# Designing a minibinder for immunity protein Imm1

The starting design is a 76-residue minibinder that pairs its fourth strand with a strand of its target, immunity protein Imm1 from Micrococcaceae.

Starting design: MKEVKVEIKLYLRSGEVIEGKAEVDKLKLVMRAVNEFAEESMKKYPSLKSREDISTIIITVIYKGEKMYIQLVYNQ

Target: MASPAPATDLWWSATVRGEVDPDWHRLESAAQIADLVHALTDPRDKLILEDEPPTRYAQIMLLGDGLFMVEIAKRFEGRGAYNWRIGRGRAADEAANDPQDLVQFLQELTAAETIEVLVSWAQGHGLPLPYGAALRTYGTPPDPGLGV

Below, positions up to 76 are the binder's and higher numbers are the target's. Y69, Q71 and V73 make backbone hydrogen bonds with T137, L135 and A133, while the binder's first helix lies against P99 through Q104. All structures and binding effects here are computed, and would need testing by experiment.

## 1. Y69F

On strand 4, Y69 lies along T137 through P142. What does removing its hydroxyl do?

Computed binding is about the same, and the starting sequence remains the working design. F69 keeps every contact, suggesting that the hydroxyl adds little.

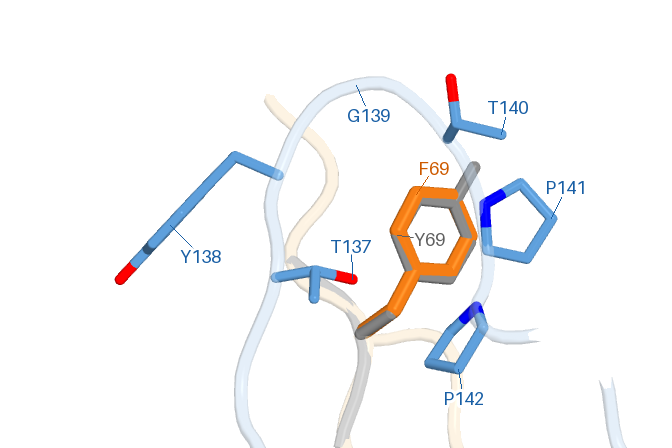
Y69F, with the old side chain gray, the new one orange and target residues T137 through P142 blue. Dashes in these pictures mark polar contacts in a single prediction; some don't hold up in repeat predictions, and the text doesn't count them.

## 2. Y74F

Further along, Y74 touches V103 and F105 and hydrogen-bonds to the V103 backbone. How does phenylalanine fare here?

It is expected to hurt, so Y74 stays. The candidate cannot be placed reliably on the target. The hydroxyl may help seat this version of the binder.

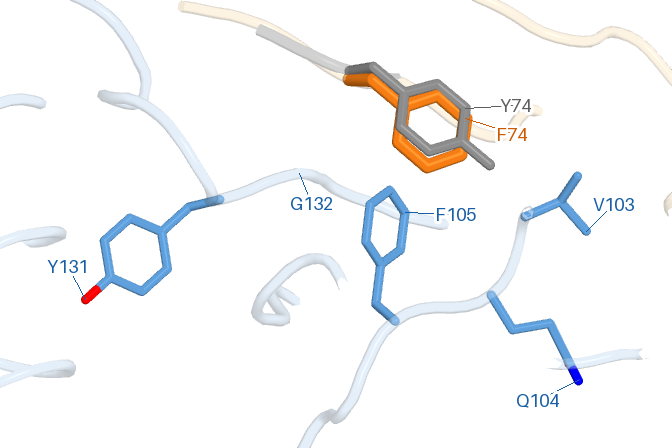
Y74F, overlaid on the earlier pose, near target V103, Q104 and F105.

## 3. I58Q

On strand 3, I58 rests against P142 and P144. What happens with polar glutamine?

The substitution is predicted to stabilize the complex and joins the working design. Q58 keeps only P144, but T56 now packs against P144, Q71 bonds to the P142 backbone and V73 reaches V148, while Y69 loses some packing. The benefit may come from this resettling along the target's loop.

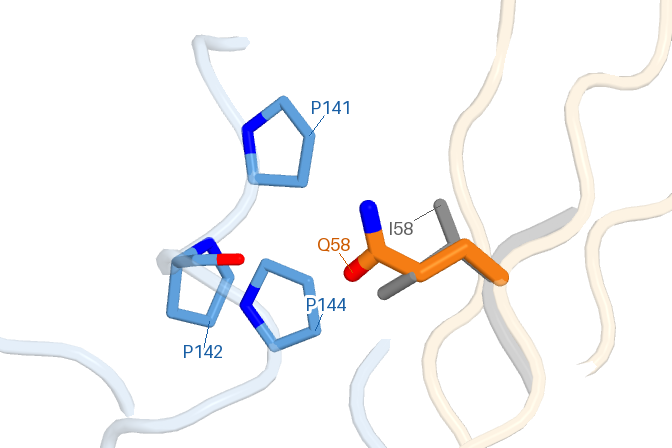
I58Q beside target P141, P142 and P144.

## 4. Y69F

Y69 now pairs with T137 and leans on P141. Does phenylalanine behave differently in this setting?

Again the model sees little change, and Y69 stays. Both contacts survive, as neither appears to need the hydroxyl.

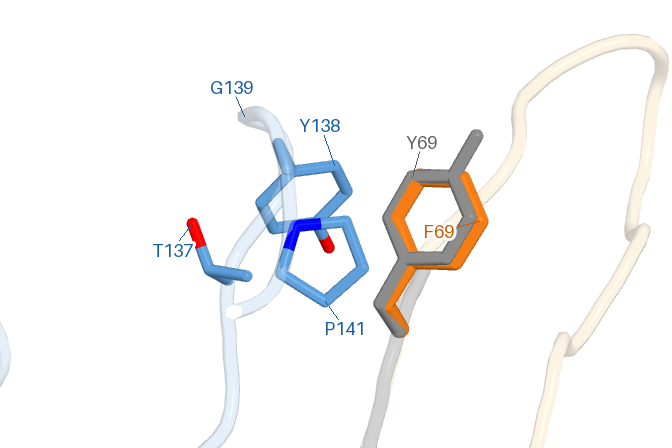
Y69F beside target T137, Y138, G139 and P141.

## 5. V73F

V73 pairs with A133 and touches V148. What does an aromatic ring do at this strand position?

Computed binding goes down, so valine is retained. F73 keeps the backbone pairing but meets L127 instead of V148, and Q71 loses its hydrogen bond to W84. The added bulk may disturb neighboring contacts.

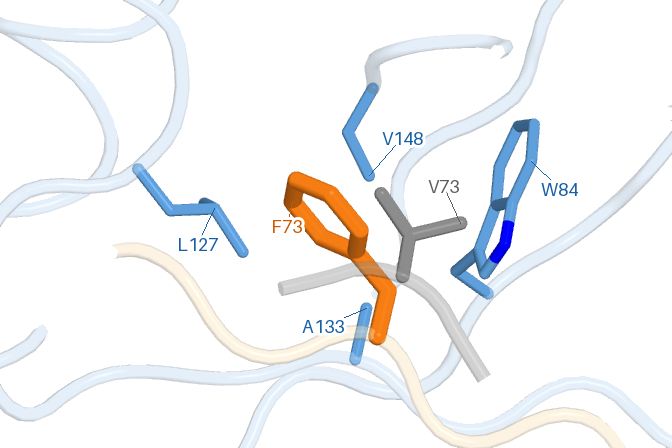
V73F among target W84, L127, A133 and V148.

## 6. I70V

I70, on strand 4, only grazes L135 and R136. Does shortening it to valine matter?

By the model, this candidate is less likely to bind, and it is set aside. V70 still brushes L135, but M42 leaves L102 and T56 loses its bond to the P144 backbone. Isoleucine may support the interface indirectly.

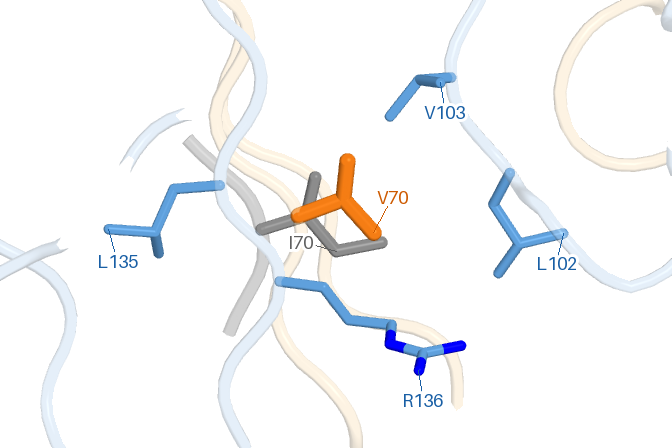
I70V near target L102, V103, L135 and R136.

## 7. N75H

In the loop after strand 4, N75 touches L127. How does histidine compare?

It is expected to help and is carried forward. H75 lies against P128 and L129 and makes a backbone hydrogen bond with Y131. Its ring plausibly holds the loop where the strand pairing can extend.

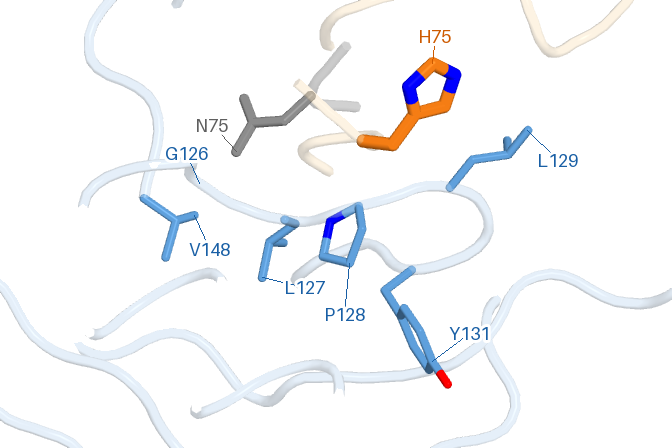
N75H with target L127, P128, L129 and Y131.

## 8. L72Y

L72, on strand 4, sits against nonpolar V103, F105 and A134. What follows from a change to tyrosine?

Tyrosine is predicted to destabilize the complex, so L72 stays. Y72 trades V103 for Q104 while keeping F105 and A134. This patch may fit the smaller, nonpolar leucine better.

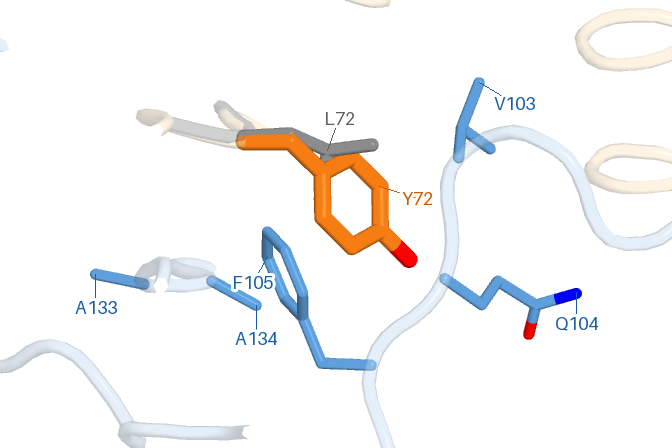
L72Y against target V103, Q104, F105 and A134.

## 9. N35D

From helix 1, N35 hydrogen-bonds to the backbone of P99, Q100, L102 and V103. What happens when it becomes charged aspartate?

Computed binding hardly moves, and the working design keeps N35. Aspartate cannot donate hydrogen bonds as the amide does, and D35 bonds to Q104 instead. M31 and I70 gain L102, while I57 and L72 lose V103 and Y74 loses its bond there. Gains and losses may cancel.

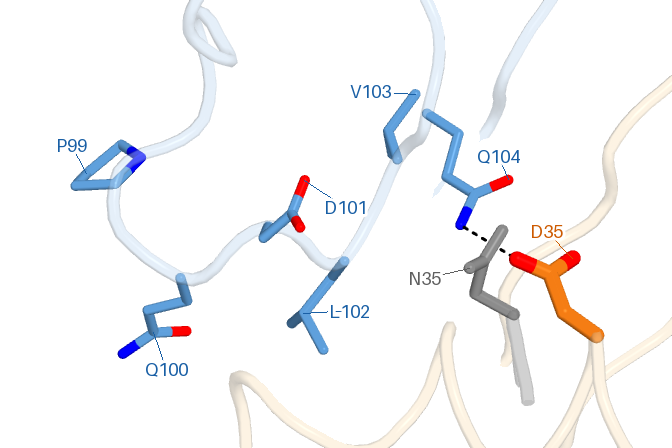
N35D beside target P99 through Q104.

## 10. K67M

On strand 4, K67 has only glancing contact with Y138. What does uncharged methionine do?

The substitution is expected to hurt and is dropped. M67 is just as peripheral. N35 gains packing with P99 and loses its bond to V103, but the contacts offer no clear explanation.

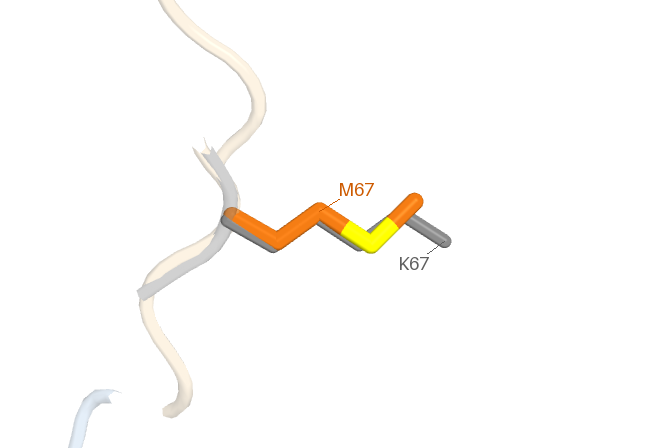
K67M, with no target residue close enough to draw.

## 11. M68W

Next door, M68 lies against R136 and Y138. How does tryptophan fare there?

Computed binding goes down sharply, and M68 remains. W68 touches the same residues, so the contacts do not explain the drop. A rigid, bulky ring may fit less well than flexible methionine.

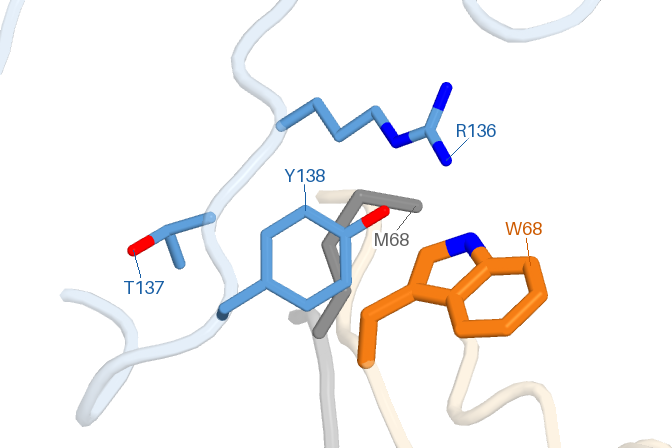
M68W beside target R136, T137 and Y138.

## 12. N35I, L72K and V73R

N35 bonds to the target backbone around L102, L72 touches V103, F105 and A134, and V73 meets A133 and V148. What if the first becomes nonpolar and the others positively charged?

The model finds this candidate far less likely to bind, and nothing is kept. No reliable bound arrangement emerges. Burying charges and removing the amide could both be costly, though their effects cannot be separated.

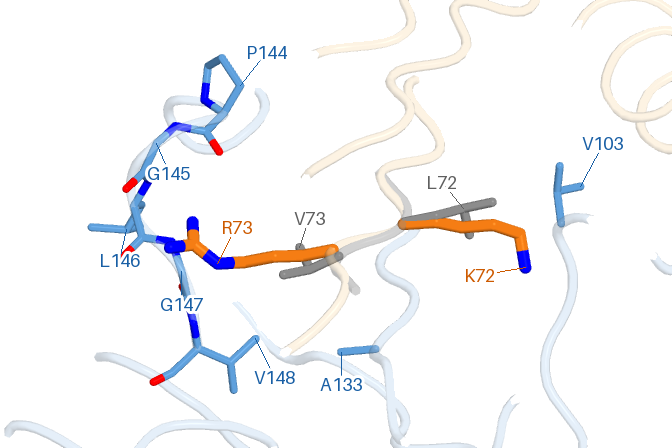
V73R and L72K, overlaid on the earlier pose, near target V103, A133 and P144 through V148.

## 13. I57F

I57, on strand 3, touches V103. What does the larger phenylalanine do?

It is predicted to destabilize the complex greatly, so I57 stays. F57 has no consistent target contact, and the hydrogen bonds from T56 to P144 and Q76 to L127 disappear. The ring may upset the binder's own packing.

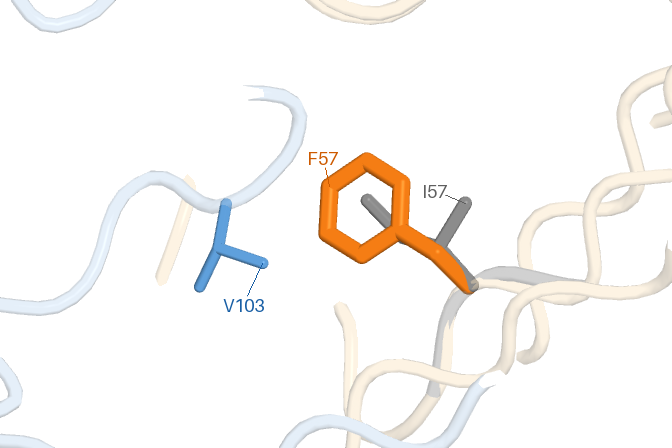
I57F near target V103.

## 14. M31N, N35D and Y69F

On helix 1, M31 touches Q104 and N35 bonds to the nearby target backbone, while Y69 meets T137 and P141. How do these substitutions act together?

Computed binding goes up greatly, and all three enter the working design. N31 hydrogen-bonds to Q104 and the V103 backbone, D35 forms a salt bridge with R90, and F69 adds G139. L27 gains A96, D98 and P99, while I57, L72 and Y74 give up contacts with V103.

The helix seems to find a new polar grip. N35D and Y69F were each neutral alone, which points to M31N or its cooperation with them, but M31N is not tested by itself.

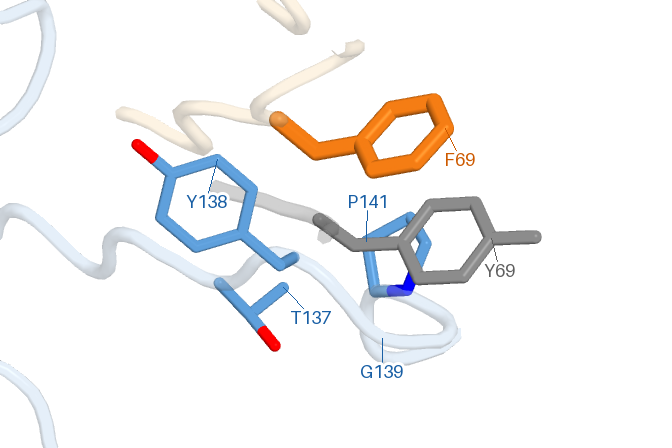
Y69F, one of this candidate's substitutions, with target T137, G139 and P141.

## 15. R32K, E66K and F69Y

Helix residue R32 forms a salt bridge with D93. On strand 4, E66 grazes Y138 and F69 meets T137, G139 and P141. What do two lysines and a restored hydroxyl change?

Predicted binding stays level, and none is adopted. K32 only brushes R90 and D93, K66 forms a salt bridge with D98 and rests on Y138, and Y69 matches F69. The new bridge may offset the lost one.

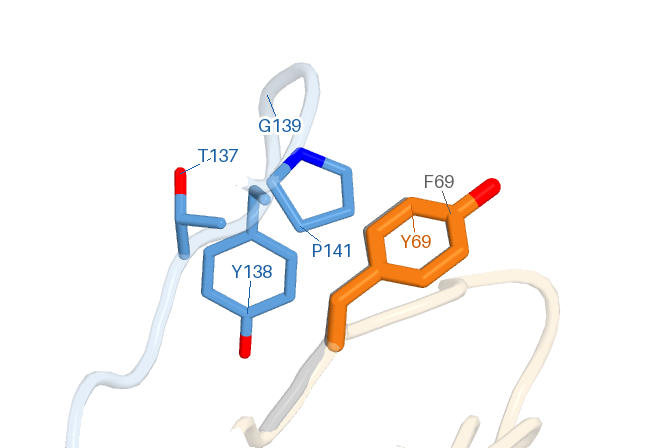
F69Y, one of this candidate's substitutions, with target T137, G139 and P141.

## 16. N31S

N31 hydrogen-bonds to Q104 and the V103 backbone. How does serine, also polar, compare?

It is expected to hurt badly, so N31 stays. S31 touches Q104 but makes neither bond. The D35 bridge to R90 also goes, and L27 leaves A96 and D98. Asparagine's reach and amide probably hold the helix in position.

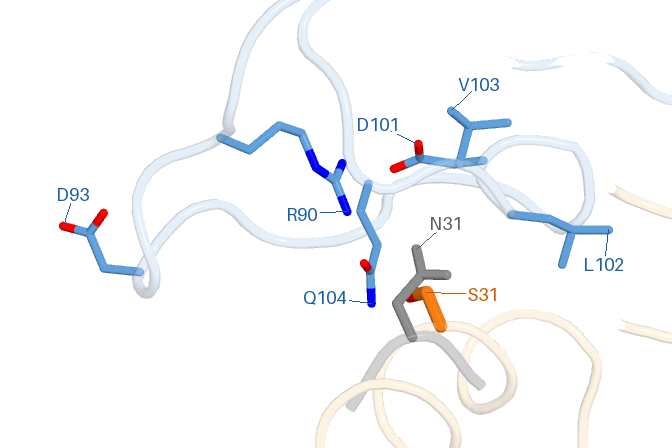
N31S near target R90, L102, V103 and Q104.

## 17. N31L, D35S and M68F

N31 bonds to V103 and Q104, D35 pairs with R90, and M68 now touches P99, Q100, R136 and Y138. What results from replacing all three?

The candidate is much less likely to bind, by the model, and is discarded. The binder shifts: L31 merely touches Q104, S35 bonds to the P99 backbone with no salt bridge, and F68 keeps only R136 and Y138. L27 loses A96, D98 and P99. Losing the helix's polar anchors is a plausible cause, but no single substitution can be blamed.

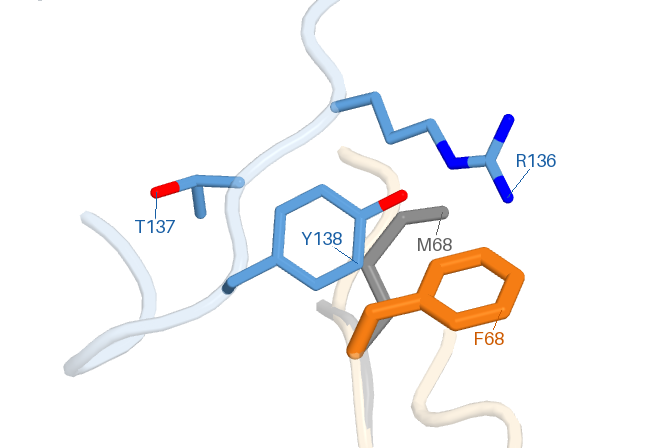
M68F, with the old binder overlaid on the new pose, beside target R136, T137 and Y138.

## What Imm1 wants from a binder

The best design is candidate 14, which carries M31N, N35D, I58Q, Y69F and N75H and is predicted to bind far better than the start.

Final design: MKEVKVEIKLYLRSGEVIEGKAEVDKLKLVNRAVDEFAEESMKKYPSLKSREDISTIQITVIYKGEKMFIQLVYHQ

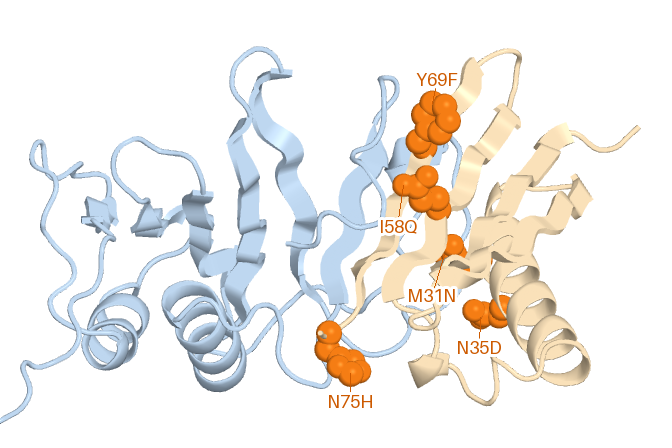
The final complex, with the target pale blue, the binder pale orange and side chains that differ from the start as orange spheres.

The predictions favor backbone pairing from binder positions 69, 71 and 73 to target T137, L135 and A133, extended to Y131 by histidine at 75. On the helix, they favor asparagine at 31 for V103 and Q104, accompanied by aspartate at 35 facing R90, with L27 packed along A96 through P99. Glutamine is preferred to isoleucine at 58, and position 69 accepts phenylalanine or tyrosine.

They also favor keeping moderate nonpolar side chains at 57, 68, 70, 72 and 73. The changes to avoid, by the model, are aromatic bulk at 57, 68, 72 or 73, shorter side chains at 31 or 70, methionine at 67 and, at least in the starting pose, loss of the Y74 hydroxyl.